Design review: a helical minibinder for a TIP20 domain-containing protein

A leucine near the end of a target helix, just ahead of a glycine-containing loop, marked the site where side chains from both binder helices converged. The target was a TATA-binding protein interacting (TIP20) domain-containing protein from Protostomia, possibly a single domain of it. All structures and binding effects described here were predicted by computation, and none was measured.

Target sequence: MASVSYHIANLLEKMTSSDKDFRFMATNDLMGELQKDSIKLDDDSERKVVKMLLKLLEDKNGEVQNLAVKCLGPLVNKVKEFQVETIVDTLCSNMLSDKEQLRDISSIGLKTVISELPPSSTTLAANICKKITGRLTSAIGKQEDVSVQLEALDILGDLLSRFGGETETTHFYKDNNLGSQGSFLPAGP

Starting binder, 86 residues: MSEAEREFREVLAEFLELVEIYKPERRRRVARRRELERRAAAGSRAAVEALEALERESPRSRAHLALMIRYVLRLFELVDEAFRER

That leucine, target Leu160, formed a hydrophobic strip with Leu150 and Leu153, flanked by acidic Glu100, Asp104, Glu151 and Asp154. Below, residues numbered 100 or higher belong to the target, and all others to the binder. Each trial was compared with the parent sequence, meaning the best design at that point.

1. Met68→Phe, in helix 2, ranked far worse than the starting binder and was dropped. Methionine had rested against target Leu150 and Leu153, whereas the variant could not be placed reliably. A rigid ring probably fitted poorly where a flexible chain had lain between the leucines.

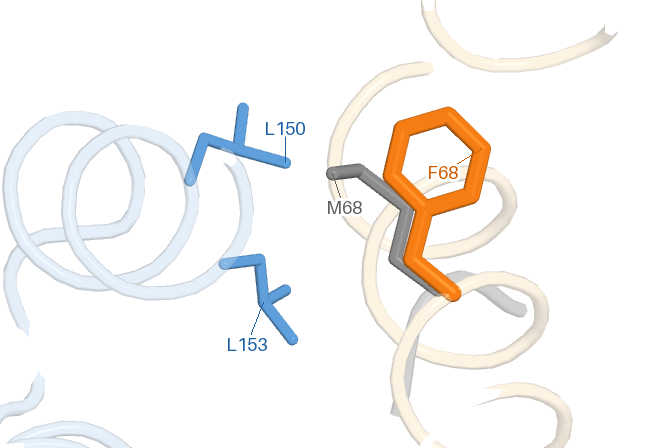
Met68→Phe, with the old side chain in gray, the new one in orange, and target Leu150 and Leu153 in blue. Throughout, dashed lines are the polar contacts of just the one model drawn; the discussion ignores those that don't recur across predictions.

2. Glu55→Ile, also in helix 2, left the ranking about the same and was not kept. Neither side chain touched the target consistently. Elsewhere, binder Phe8 picked up Gly165 while Leu75 lost Leu160, to no clear net effect.

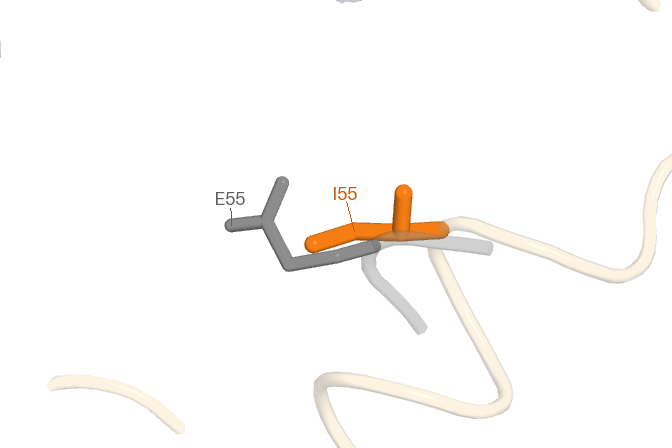
Glu55→Ile, with the old binder laid onto the new pose and no target residue near enough to draw.

3. Glu14→Ile/Lys23→His, both in helix 1, was predicted to impair binding and was discarded. Glu14 had made no lasting contact, and Lys23 had sat near the like charge of target Lys111. Relieving that repulsion might have helped, but the variant had no dependable pose, and the contacts did not explain the loss.

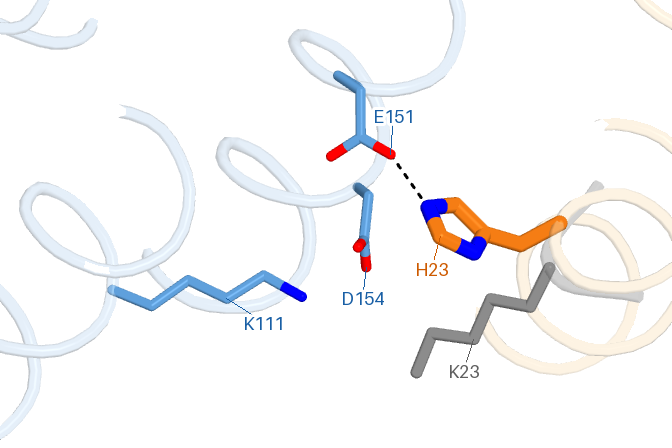
Lys23→His beside target Lys111, Glu151 and Asp154.

4. Val79→Asp came out far ahead in the prediction and gave the new parent sequence. Valine, late in helix 2, had touched target Thr169. Aspartate instead hydrogen-bonded to the Gly165 backbone and lay against Phe172, while binder Phe8 also reached Gly165. A short carboxylate can accept hydrogen bonds from exposed backbone amides, which plausibly anchored this loop.

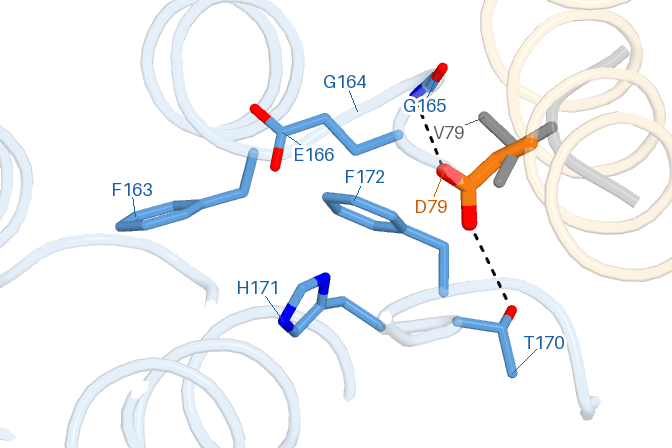
Val79→Asp with target Gly164, Gly165, Thr170 and Phe172.

5. Phe76→Leu/Phe83→Glu ranked worse, so the parent sequence stood. In helix 2, Phe76 had contacted target Thr137, Leu160, Phe172 and Tyr173, of which leucine kept only Phe172. Position 83 exchanged contact with Glu168 for a hydrogen bond to Thr170 and a salt bridge to Lys174. Lost aromatic packing may have outweighed those polar gains, though neither mutation was tested alone.

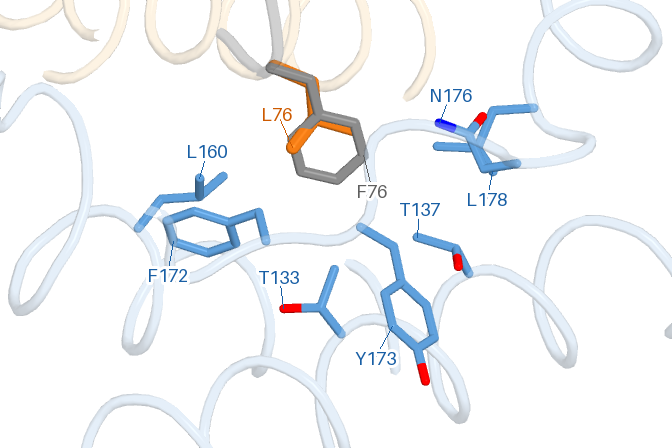
Phe76→Leu among target Thr137, Leu160, Phe172 and Tyr173.

6. Ala82→Ile came out about level and was set aside. Both side chains touched target Gly165 from near the end of helix 2. Contacts gained elsewhere with Phe184 and Leu178 may have been offset by those lost with Ser161 and Glu168.

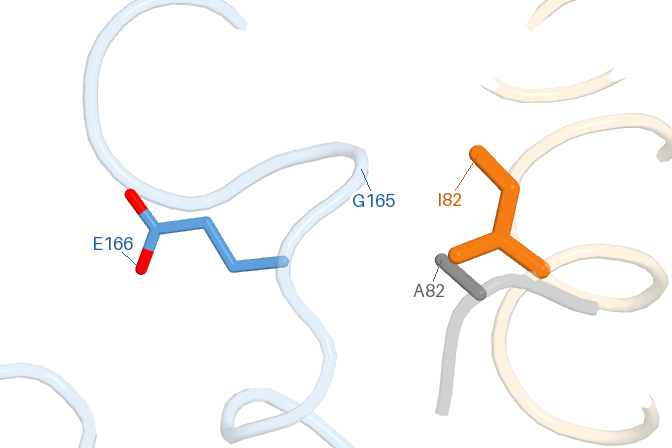
Ala82→Ile next to target Gly165 and Glu166.

7. Leu67→Phe/Ile69→Tyr, in helix 2, fell far behind in the prediction and was rejected. Leu67 had no regular target partner, while Ile69 had nestled against Ile140 and Leu153. No reliable complex emerged. Crowding of that hydrophobic patch by tyrosine was a plausible cause, but Phe67 could have contributed.

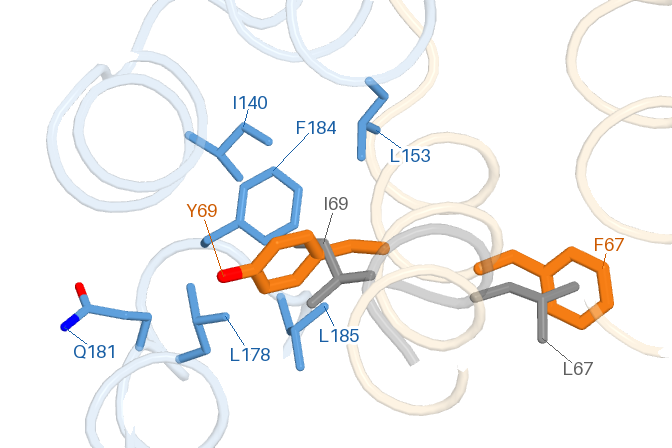
Leu67→Phe/Ile69→Tyr with target Ile140, Leu153 and Leu178.

8. Asp79→Ala was predicted to impair binding, and aspartate stayed. Alanine touched target Tyr173 but gave up the Gly165 hydrogen bond and the Phe172 contact. With both valine and alanine behind aspartate, this position appeared to reward a hydrogen-bond acceptor over a small nonpolar group.

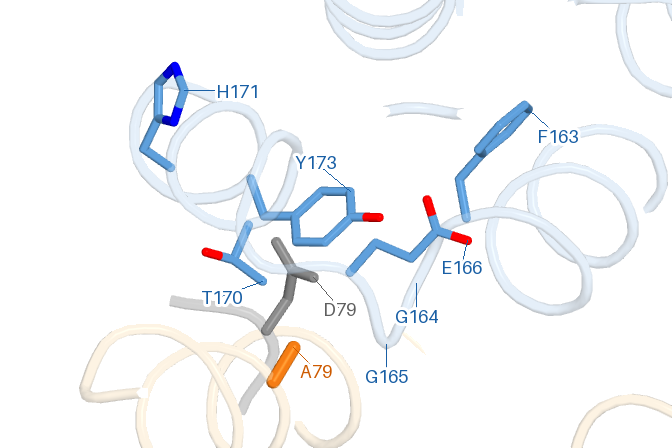
Asp79→Ala near target Gly165, Thr170 and Tyr173.

9. Ala82→Lys ranked worse and was not carried forward. Lysine kept the contact with target Gly165 and added a hydrogen bond to its backbone. However, binder Phe8 and Phe76 both lost Leu160, and Leu12 lost Ser161, suggesting that the new bond came at the expense of central packing.

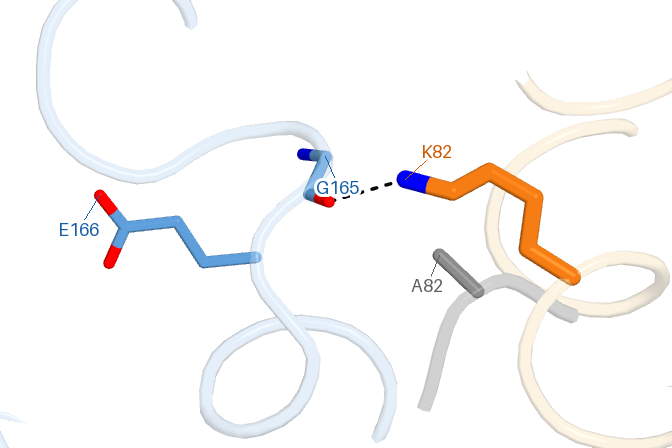
Ala82→Lys beside target Gly165 and Glu166.

10. Phe15→Val/Leu73→Tyr was predicted to impair binding severely and was dropped. Phe15, in helix 1, had covered target Leu153 and Gly157, and Leu73, in helix 2, had met Leu178. The variant's placement was uncertain. Valine may have left a gap over the glycine, or tyrosine may have been too bulky; the pair did not separate these explanations.

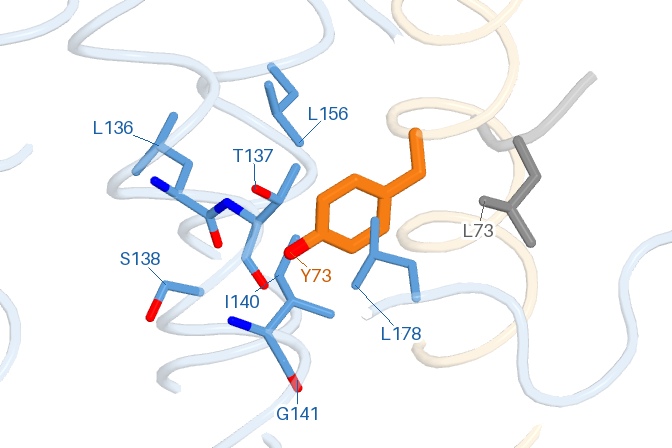
Leu73→Tyr, laid onto the earlier design's pose, with target Thr137, Ile140 and Leu178.

11. Tyr22→Phe ranked far worse, leaving the parent sequence unchanged. Tyrosine, in helix 1, had leaned on target Leu150, but phenylalanine held no consistent contact. The binder shifted, and its Phe8 left Leu160, Gly164 and Gly165 for Thr170. The hydroxyl seemed to matter, although no hydrogen bond to the target accounted for it.

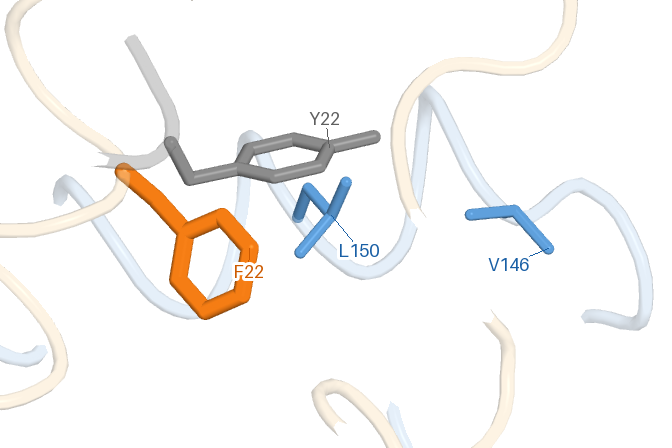
Tyr22→Phe with target Val146 and Leu150.

12. Leu65→Val/Ala82→Ile was predicted to improve binding, and both mutations entered the parent sequence. In helix 2, valine kept leucine's contacts with target Gln149 and Leu150, while nearby Ser61 gained Val146. Ile82 reached Thr167 as well as Gly165. Since Ile82 alone had been neutral, the gain probably came from the shorter side chain at 65 or from the two together.

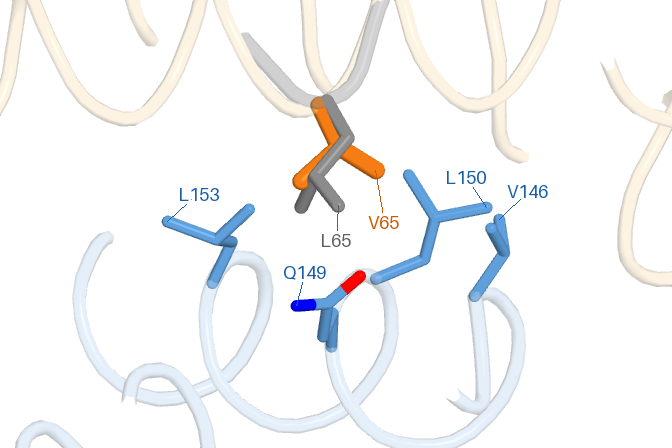
Leu65→Val among target Val146, Gln149, Leu150 and Leu153.

13. Phe76→Glu/Phe83→Trp came out behind in the prediction and was discarded. Position 76 left target Thr133, Thr137, Leu160 and Phe172, with glutamate hydrogen-bonding instead to the backbone of Leu178 and Gly179. Position 83 moved from Glu168, Thr169 and Thr170 to His171. The whole binder shifted, perhaps because a charge did not suit the site that Phe76 had filled.

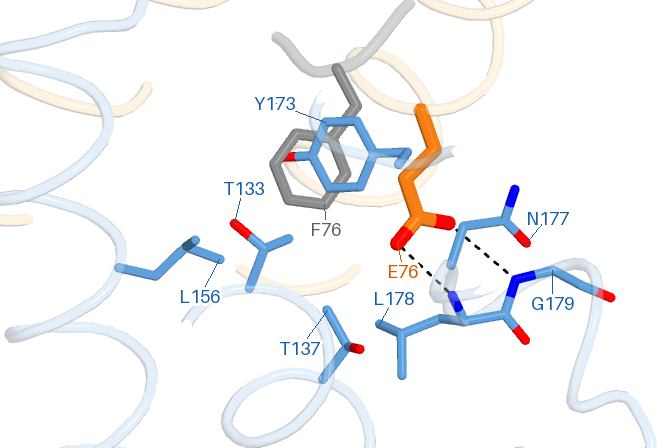
Phe76→Glu with target Thr133, Thr137, Tyr173, Leu178 and Gly179.

14. Val30→Arg made little difference to the ranking and was not adopted. Arginine, in helix 1, retained valine's contact with target Glu100 and added salt bridges to Asp104 and Glu151. Such pairs compete with water and restrict a flexible side chain, which may have cancelled their benefit.

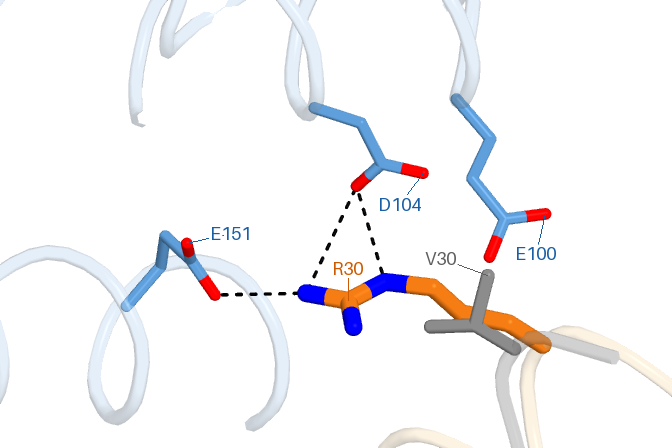
Val30→Arg near target Glu100, Asp104 and Glu151.

15. Leu73→Glu ranked about level with the parent sequence, which was retained. Leucine's contact with target Leu178 disappeared, and glutamate found no stable partner. That contact therefore seemed dispensable, possibly because binder Phe76 gained one with Phe184.

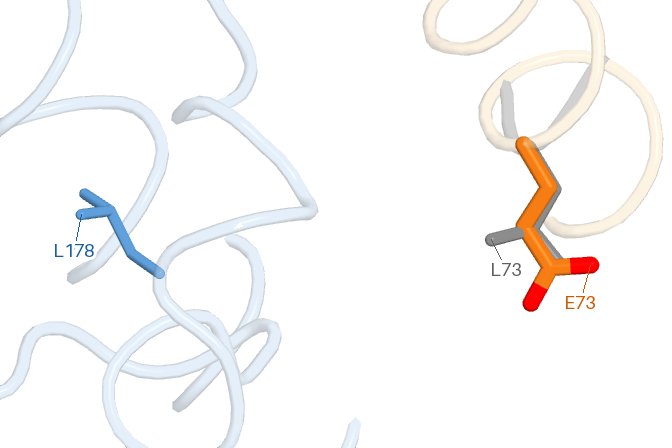
Leu73→Glu beside target Leu178.

16. Phe8→Asp/Phe76→Arg came out far behind in the prediction and was rejected. Phe8, in helix 1, had lain over target Gly164 and Gly165, and Phe76 against Thr133, Thr137, Leu160 and Phe172. With charges replacing both rings, no trustworthy pose remained. Lost nonpolar packing was the likely reason, though each mutation's share was unknown.

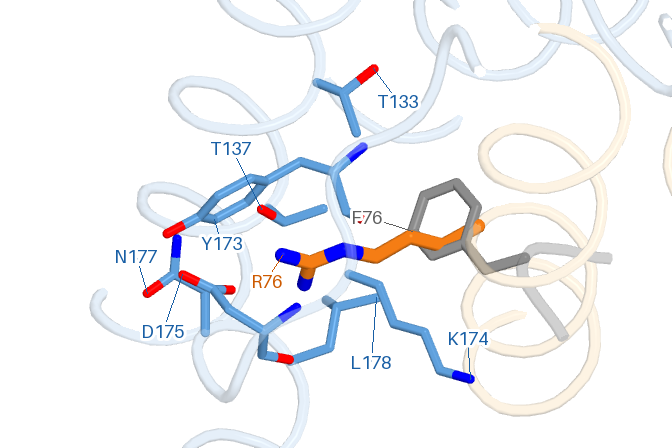
Phe76→Arg, laid onto the earlier design's pose, with target Thr133, Thr137, Tyr173 and Leu178.

17. Arg26→His was predicted to improve binding greatly and joined the parent sequence. Arginine, in helix 1, had formed a salt bridge with target Glu151. Histidine instead settled against Val146, Ser147 and Leu150, hydrogen-bonding to both the backbone and side chain of Ser147. Binder Lys23 took over the Glu151 bridge, and Arg27 paired with Glu100. The compact polar ring apparently fitted closely while its neighbours maintained the charge pairing.

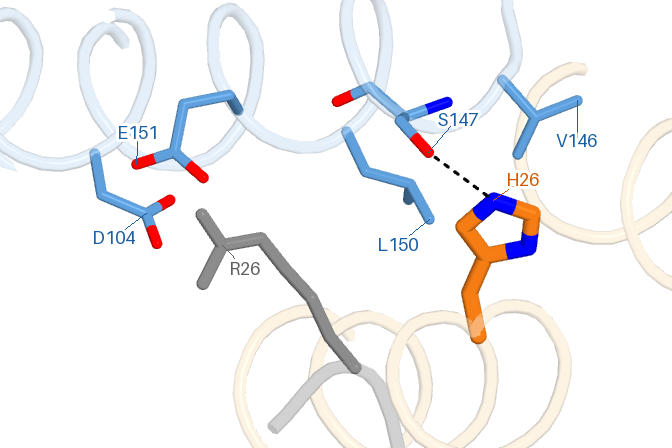
Arg26→His with target Val146, Ser147, Leu150 and Glu151.

18. Phe83→Arg left predicted binding essentially unchanged, and phenylalanine stayed. Contact moved from target Thr169 and Thr170 to His171, while binder Arg70 lost Leu185. This end of helix 2 seemed able to meet the loop with quite different side chains.

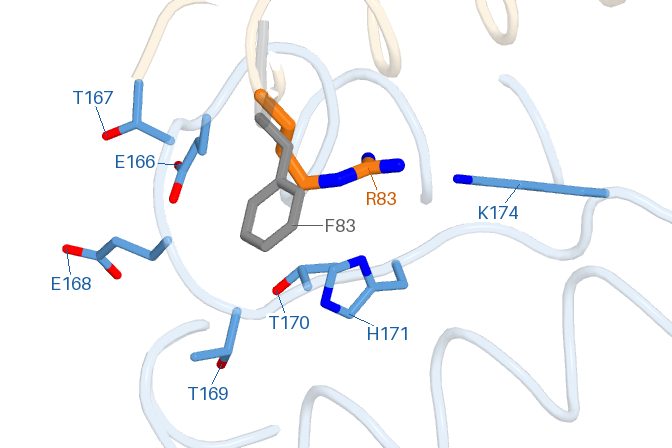
Phe83→Arg near target Thr169, Thr170 and His171.

The best design overall came from trial 17 and carried Arg26→His/Leu65→Val/Val79→Asp/Ala82→Ile. It ranked far better than the start, with a confidently predicted interface.

Final binder: MSEAEREFREVLAEFLELVEIYKPEHRRRVARRRELERRAAAGSRAAVEALEALERESPRSRAHVALMIRYVLRLFELDDEIFRER

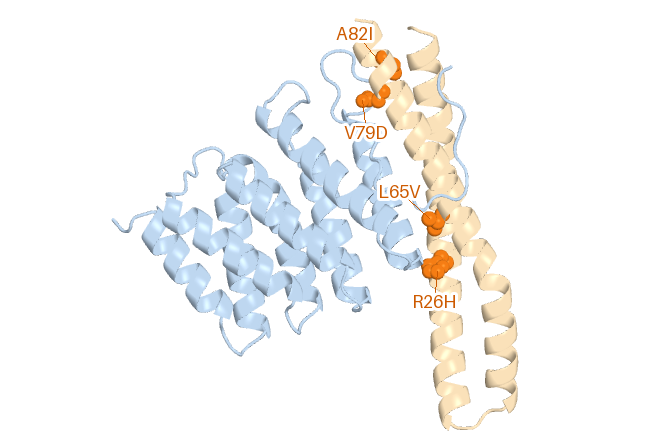
The whole final complex, with the target pale blue, the binder pale orange, and side chains that differ from the start as orange spheres.

For this target, the predictions favored a nonpolar centre with compact hydrogen-bonding groups at either end. The clearest preferences were histidine at binder position 26, against target Ser147, and aspartate at 79, against the Gly165 backbone. Between them, the models favored flexible Met68 over Leu150 and Leu153, and Val65 paired with Ile82 also ranked better. Phe8, Phe15, Ile69 and Phe76 supplied much of the remaining packing, although the case for keeping them rested on paired mutations. Tyrosine was strongly preferred to phenylalanine at 22, despite having no steady contact in the final complex.

The predictions disfavored phenylalanine at 68, small nonpolar residues at 79, lysine at 82, and every combination that removed Phe76. Positions 30, 55, 73 and 83 tolerated the single mutations tried. Extra salt bridges alone brought no clear gain, and variants that gained polar contacts while losing packing between Phe76 and target Leu160 ranked worse.